User: The target is a YokE-like PH domain-containing protein from Clostridia, possibly just one domain of it, and the binder is a 69-residue minibinder.

Target sequence: MDFAMSVLKEDENILASLKCNLKSFIDFTIVDENGVLLVTDTRVLFCKYIGRNLSVVHNFDYKLITSFNLKEDDDKNKYIIFKYNGDRVKITNIQSGDILKVCEVISNKQRVL

Starting binder: SMAEIRSLIEQIIDNQKISARSEQKMAAAQAKGEEAKEEQQELSDEQDEIGNKIEDLAEALQKAVKALN

Predicted structure:
């Protein structure tokens, strides 16, 4: 868990994680990144795979996440959509992790705010 | 072709306008609070569908642009 120790704050704990893709739409361009979504007690991080290694490429503040929904596509694959600062973000290609726990934590953090 | 590219850009812009109108309705529904909770979810689903459509159009646009090069 050396990566987590290098990027997490001193008292920050991982509550749930997903091995997945993060897909976003910027300037008419689709960006699709493979990595790990980390849901912590203070924030949501997305870490992109660069070879064998992970690099944090998105840091999401719970206060700025809106319109959070769990959906299914036509093939019954689950995906997540939300807006961050008005921009759409999709979590797709969920290969491992506890999807329901991720949704539960984010929903609880949204309710307190 | 340039005609295809122009058509895809117009479709993206049109869907962005539809999304903006849906966002305005959402703001009004949010002001109503829990009385409009079902309406808020319906608008959220609508915005997700519009966003998915825009993504499909953007993918088509990328392919059309690449075909010119």
């Amino acid at each position: 868990m050396d990566f987590a120790m290098s990027v997490l704050k001193e008292d920050e704990n991982i509550l749930a994680s997903l091995k997945c893709n993060l897909k976003s739409f910027i300037d008419f361009t689709i960006v699709d990144e493979n990595g790990v979504l980390l849901v912590t007690d203070t924030r949501v991080l997305f870490c992109k795979y660069i070879g064998r290694n992970l690099s944090v490429v998105h840091n999401f503040d719970y206060k700025l996440i809106t319109s959070f929904n769990l959906k299914e596509d036509d093939d019954k694959n689950k995906y997540i959509i939300f807006k961050y600062n008005g921009d759409r973000v999709k979590i797709t290609n969920i290969q491992s992790g506890d999807i329901l726990k991720v949704c539960e934590v984010i929903s609880n953090k949204q309710r307190v705010l | 072709s340039m005609a295809e590219i122009r058509s895809l850009i117009e479709q993206i812009i049109d869907n962005q306008k539809i999304s903006a109108r849906s966002e305005q309705k959402m703001a009004a529904a949010q002001a109503k609070g829990e009385e409009a909770k079902e309406e808020q979810q319906e608008l959220s689903d609508e915005q997700d569908e519009i966003g998915n459509k825009i993504e499909d159009l953007a993918e088509a646009l990328q392919k059309a642009v690449k075909a010119l090069n």

Where does the binder sit?

Expert: Mainly through its second helix, it lies against target strands bearing Lys23, Phe25, Ile30, Ile81, Arg88 and Lys90. All structures and binding effects here are computed, not measured.

User: Does Ile12Phe+Gln41Tyr+Ile54Val make the binder attach better?

Expert: No, it is predicted to attach far less well. In the parent sequence, the best design so far, Ile12 and Ile54 rest against target Phe28 and Phe25 respectively, and Gln41 hydrogen-bonds to target Asn69. The variant has no reliable pose, and no single mutation can be blamed.

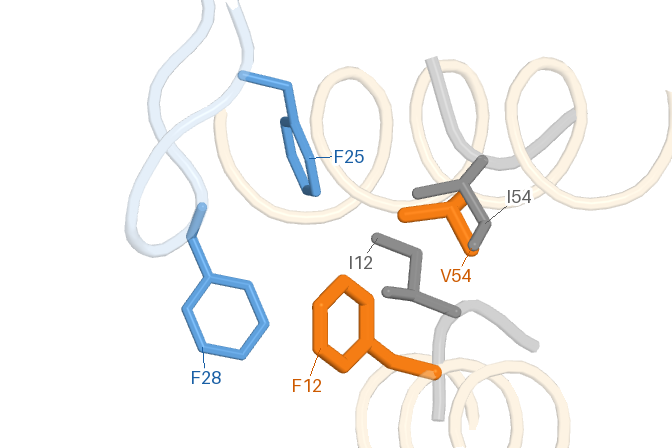
Ile12Phe and Ile54Val near target Phe25 and Phe28, with old side chains gray, new ones orange and target residues blue. The close-ups each come from a single predicted structure, whose polar contacts are dashed; the text follows the consensus of the predictions, so the two can differ.

User: Would Glu55Phe bind less well than the parent sequence?

Expert: No, it is predicted to bind better, and becomes the parent sequence. On helix 2, Glu55 forms salt bridges with target Arg88 and Lys90. Phenylalanine instead nestles among Lys23, Ser24, Phe25, Ile30, Arg88, Val89 and Lys90. Lysine and arginine have long hydrocarbon stems, so covering this patch probably outweighs pairing with its charges.

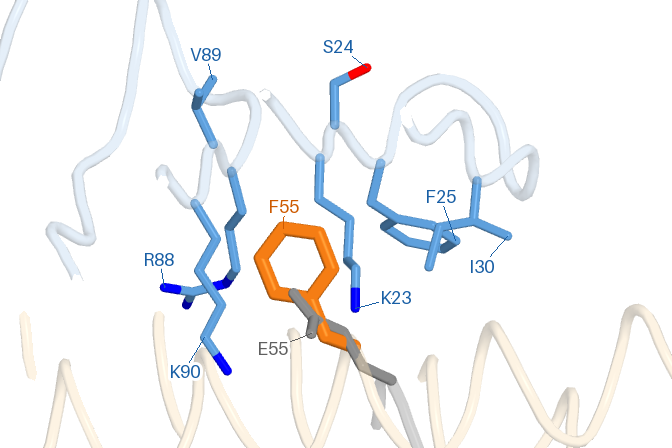
Glu55Phe with target Lys23, Phe25, Ile30, Arg88 and Lys90.

User: Assess whether Glu59Tyr is likely to gain or lose affinity.

Expert: It is predicted to lose affinity. Binder Glu59 pairs with target Lys23 and leans on Ile30. Tyrosine removes the charge and adds bulk, either of which may matter, but its placement is too uncertain to tell.

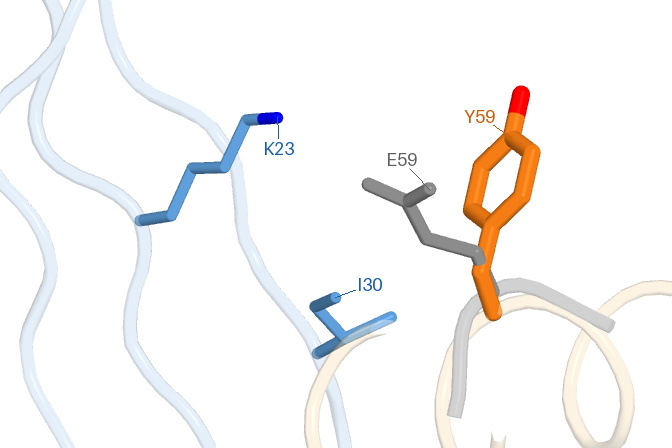
Glu59Tyr beside target Lys23 and Ile30.

User: Is Phe55Asp expected to keep, gain or lose binding?

Expert: A large loss is expected, with no dependable pose. Aspartate might seem suited to target Arg88 and Lys90, but is presumably too short and polar to replace the ring against Phe25 and Ile30.

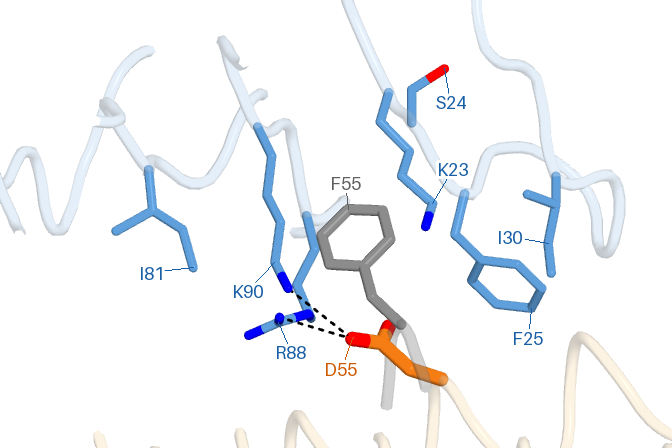
Phe55Asp among target Phe25, Ile30, Arg88 and Lys90.

User: After Gln62Ala, does the binder attach better?

Expert: No, about as before in the prediction, so the parent sequence stays. Binder Gln62 lies against target Ile30 and hydrogen-bonds to its backbone, whereas alanine only grazes it. That bond apparently contributes little.

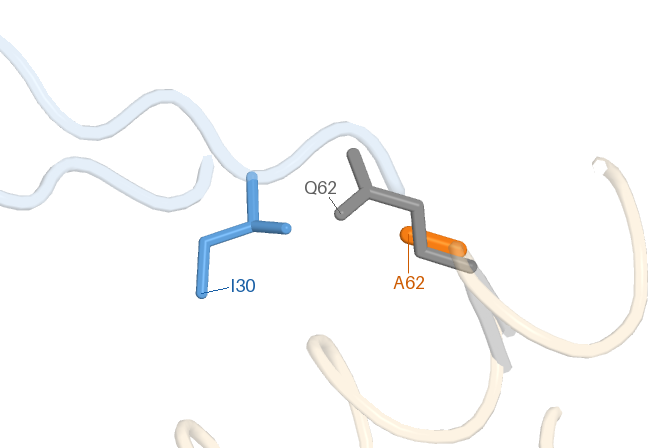
Gln62Ala next to target Ile30.

User: Would Phe55Ser bind less well?

Expert: Yes, far less well by prediction, and without a trustworthy pose. Serine is uncharged, which suggests that the trouble here, as with aspartate, is losing the ring's broad cover of the target patch around Phe25.

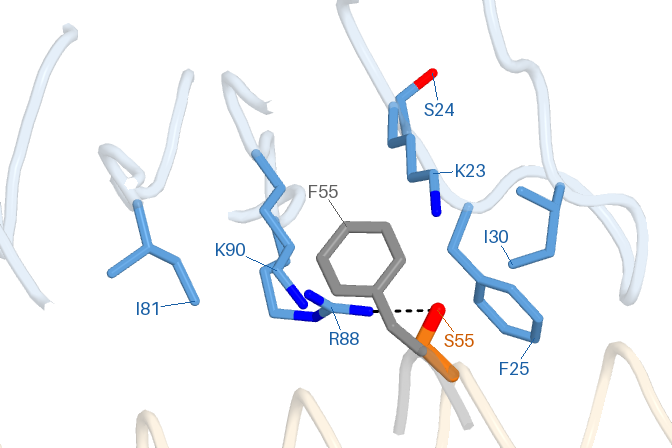
Phe55Ser among target Phe25, Ile30, Arg88 and Lys90.

User: Is Ile54Ser likely to gain or lose affinity?

Expert: The prediction is a loss. Binder Ile54 sits against target Phe25 and Arg88, which serine scarcely reaches. The Gln62 hydrogen bond also goes, while binder Ser19 gains one to target Lys83. Reduced nonpolar contact is a plausible cause.

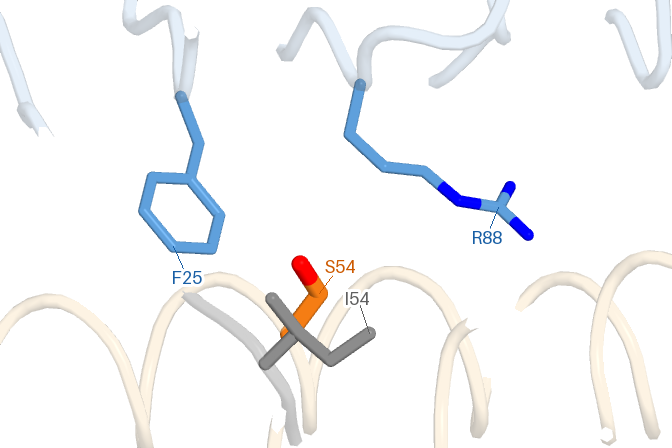
Ile54Ser with target Phe25 and Arg88.

User: Should Ile12Trp keep, gain or lose binding?

Expert: It is expected to lose a great deal. Ile12, on helix 1, touches target Phe25 and Phe28. Tryptophan is also hydrophobic but may be too large for this space, and no convincing pose emerges.

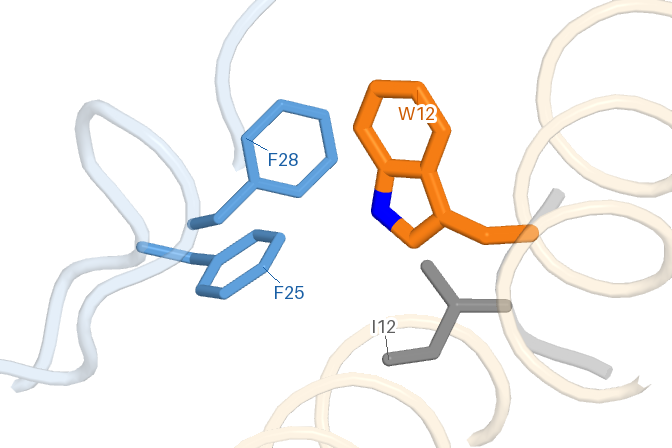
Ile12Trp near target Phe25 and Phe28.

User: Does Glu59Phe improve attachment?

Expert: No, modelled attachment is weaker. The ring keeps contact with target Ile30 but gives up the salt bridge to Lys23. As with tyrosine, an aromatic side chain seems a poor exchange for glutamate here.

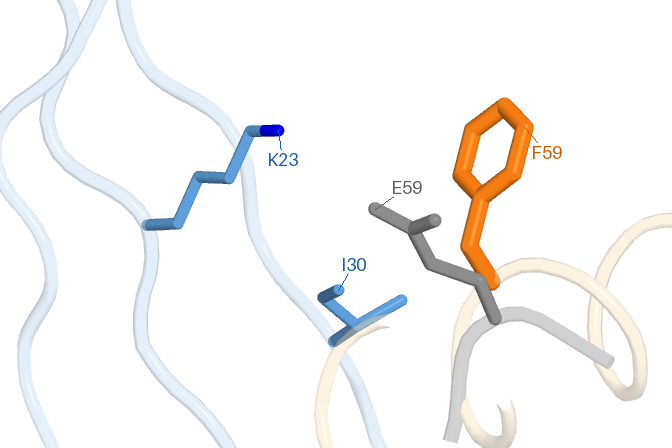
Glu59Phe beside target Lys23 and Ile30.

User: Would Ser19Trp+Asp48Leu+Ile54Trp bind less well?

Expert: Yes, predicted binding falls sharply, leaving no reliable pose. In the parent sequence, Ser19 hydrogen-bonds to target Arg88, Asp48 bonds to Asn69 and pairs with Lys71, and Ile54 meets Phe25 and Arg88. Lost polar partners or added bulk could be responsible, but this step cannot separate them.

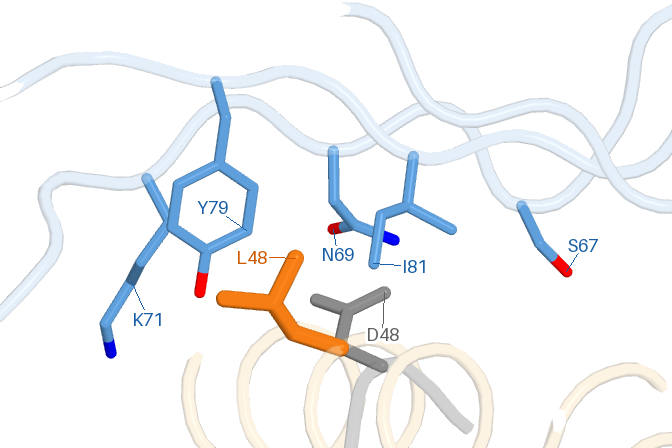
Asp48Leu with target Asn69, Lys71, Tyr79 and Ile81.

User: Assess whether Gln47Ala gains or loses affinity.

Expert: It is predicted to lose heavily, and its pose is uncertain. Binder Gln47 only brushes target Arg88, so the contacts do not explain this.

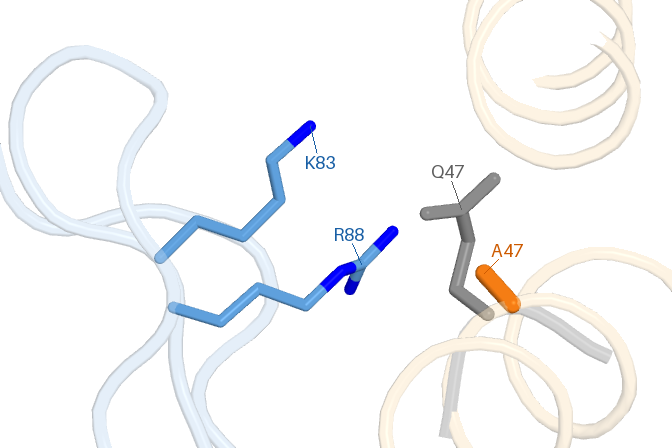
Gln47Ala, laid onto the earlier design's pose, near target Lys83 and Arg88.

User: Is Asn52Trp expected to keep, gain or lose binding?

Expert: It is expected to gain, and is carried forward. Binder Asn52 hydrogen-bonds to target Tyr79 and Lys90, whereas tryptophan spreads over Ile81, Phe82, Arg88, Val89 and Lys90. The binder shifts: Asp48 gains salt bridges to target Lys83 and Arg88 and a backbone hydrogen bond with Arg88, while Ile12 leaves target Phe25 and Phe28, and Ile13 leaves Phe28. The broad ring and new charge pairs probably outweigh those losses.

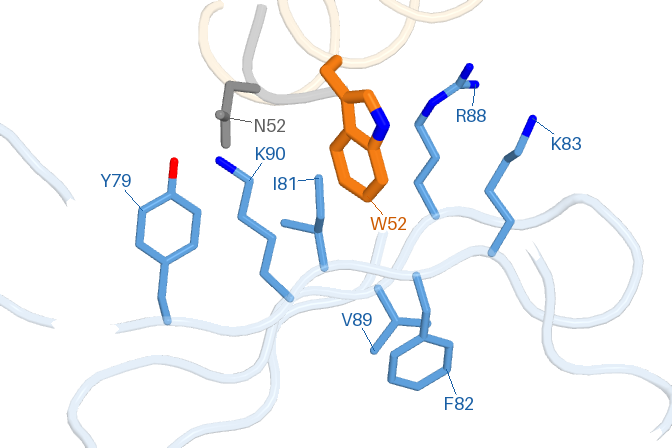
Asn52Trp with target Tyr79, Ile81, Phe82, Arg88, Val89 and Lys90.

User: Does the binder attach better after Gln62Phe?

Expert: No, it is predicted to attach much less well. Glutamine's packing and backbone bond with target Ile30 give way to glancing contact with Thr29 and Ile30. Since alanine was tolerated earlier, poor seating of the ring in this sequence is a likelier cause than the missing bond.

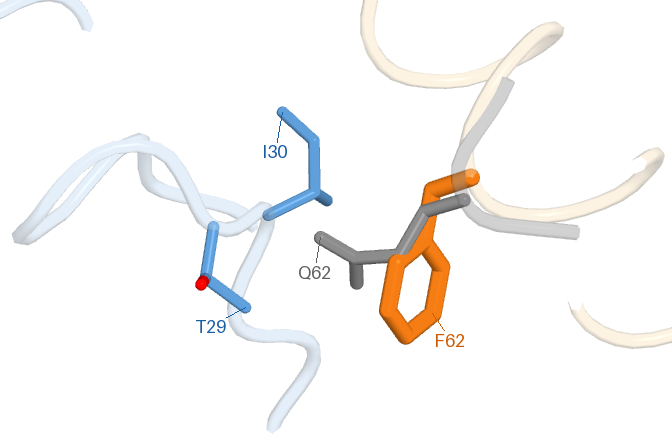
Gln62Phe near target Thr29 and Ile30.

User: Would Lys63Asn bind less well?

Expert: No, about as well in the model, and it is not adopted. Binder Lys63 sits near the like charge of target Lys23. Asparagine removes that possible repulsion but finds no lasting partner.

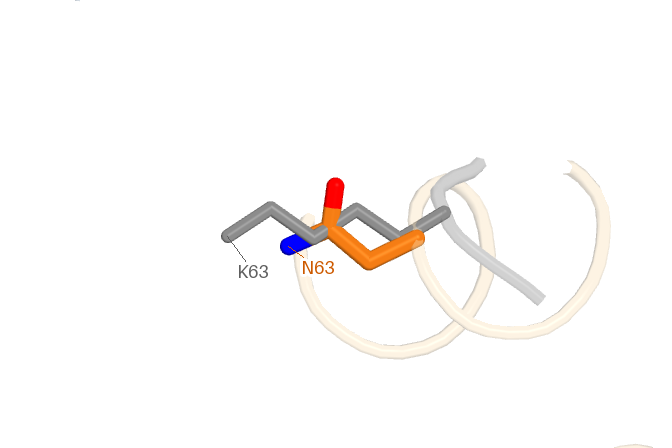
Lys63Asn, with no target residue close enough to draw.

User: Is Gln62His likely to gain or lose affinity?

Expert: A loss is predicted. Histidine loses glutamine's hold on target Ile30 and makes no stable contact. Elsewhere, binder Ile54 gains contact with target Phe25 and Glu59 pairs with Lys90, apparently without compensating. This ring, too, may sit poorly here.

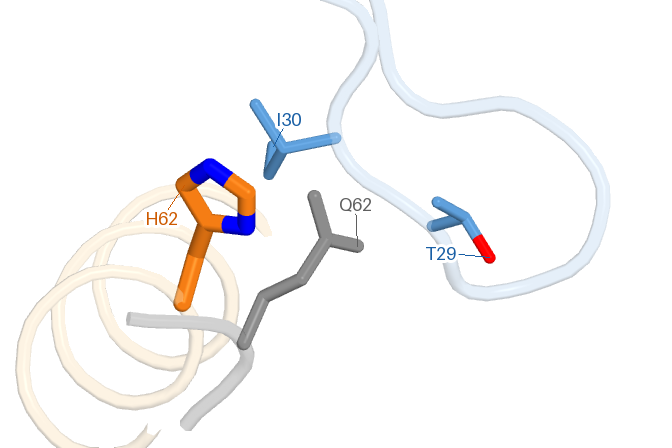
Gln62His near target Thr29 and Ile30.

User: Should Ser19Thr keep, gain or lose binding?

Expert: It is expected to keep it, leaving the parent sequence unchanged. In the current pose, neither side chain at this helix 1 position holds a contact with the target, so an extra methyl group probably matters little.

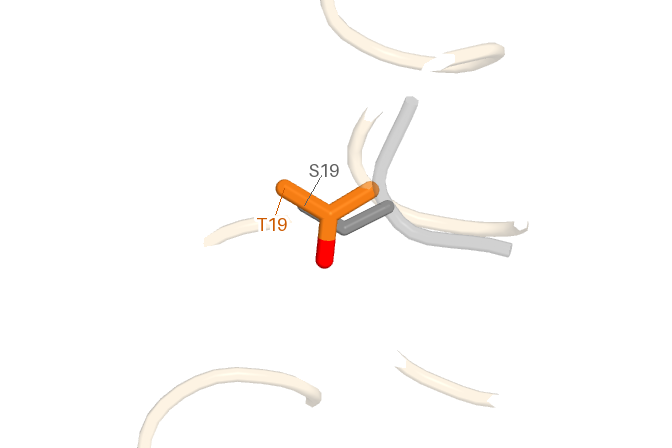
Ser19Thr, with no target residue near enough to show.

User: Does Glu59Val+Gln62Phe+Lys63Asn make the binder attach better?

Expert: Yes, it is predicted to attach better, and becomes the parent sequence. Binder Glu59 pairs with target Lys23 but also lies near the negative Asp32, whereas valine nestles against both. Phe62 now rests on target Ile30, which Phe55 releases, and Asn63 trades the like charge of Lys23 for a hydrogen bond to Asp32.

Alone, Gln62Phe is strongly unfavorable and Lys63Asn neutral, while Glu59Val is untested. The mutations may cooperate, with the compact valine easing repulsion and letting its neighbors settle, but none can take the credit individually.

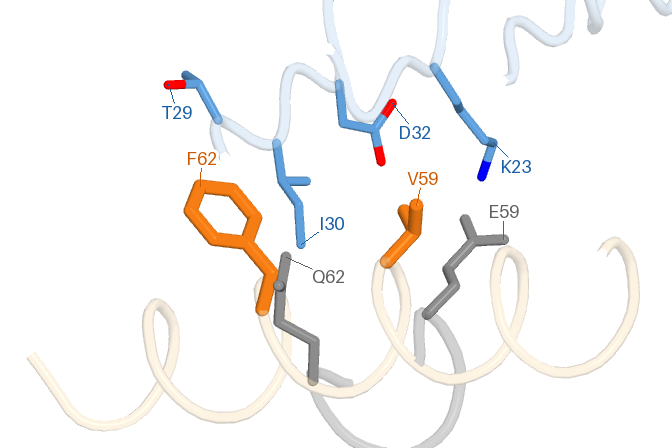
Glu59Val and Gln62Phe with target Lys23, Thr29, Ile30 and Asp32.

User: Which design is best overall?

Expert: The one carrying Asn52Trp+Glu55Phe+Glu59Val+Gln62Phe+Lys63Asn, which has a confidently modelled interface and far better predicted binding than the start.

Final binder: SMAEIRSLIEQIIDNQKISARSEQKMAAAQAKGEEAKEEQQELSDEQDEIGWKIFDLAVALFNAVKALN

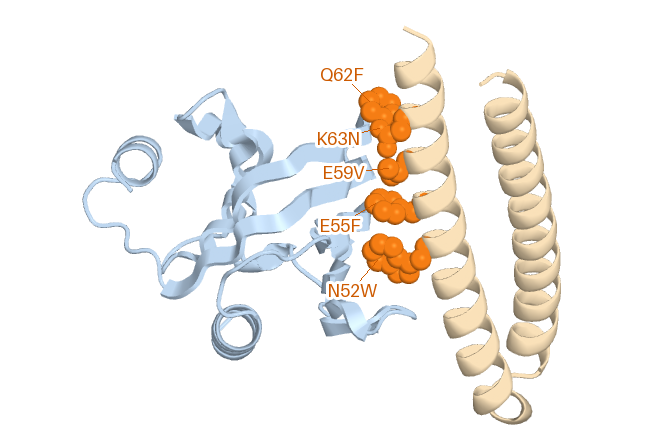
The whole final complex, with the target pale blue, the binder pale orange and side chains that differ from the start as orange spheres.

User: What does this target want from a binder?

Expert: The predictions favor a helix with large aromatics at its center: Trp52 over target Ile81, Phe82 and Val89, and Phe55 against Lys23, Ser24 and Phe25, both also covering Arg88 and Lys90. Acidic residues flank them, Asp48 pairing with target Lys83 and Arg88, and Asp56 with Lys90. Further along, Ala58 meets target Phe25, and a compact Val59, aromatic Phe62 and neutral, polar Asn63 are favored as a set against Lys23, Ile30 and Asp32.

The predictions disfavor small polar residues at binder positions 54 and 55, aromatics at 59, tryptophan at 12, alanine at 47, and a ring at 62 without the accompanying changes. Most of these were tried before the pose shifted, so they may depend on that context.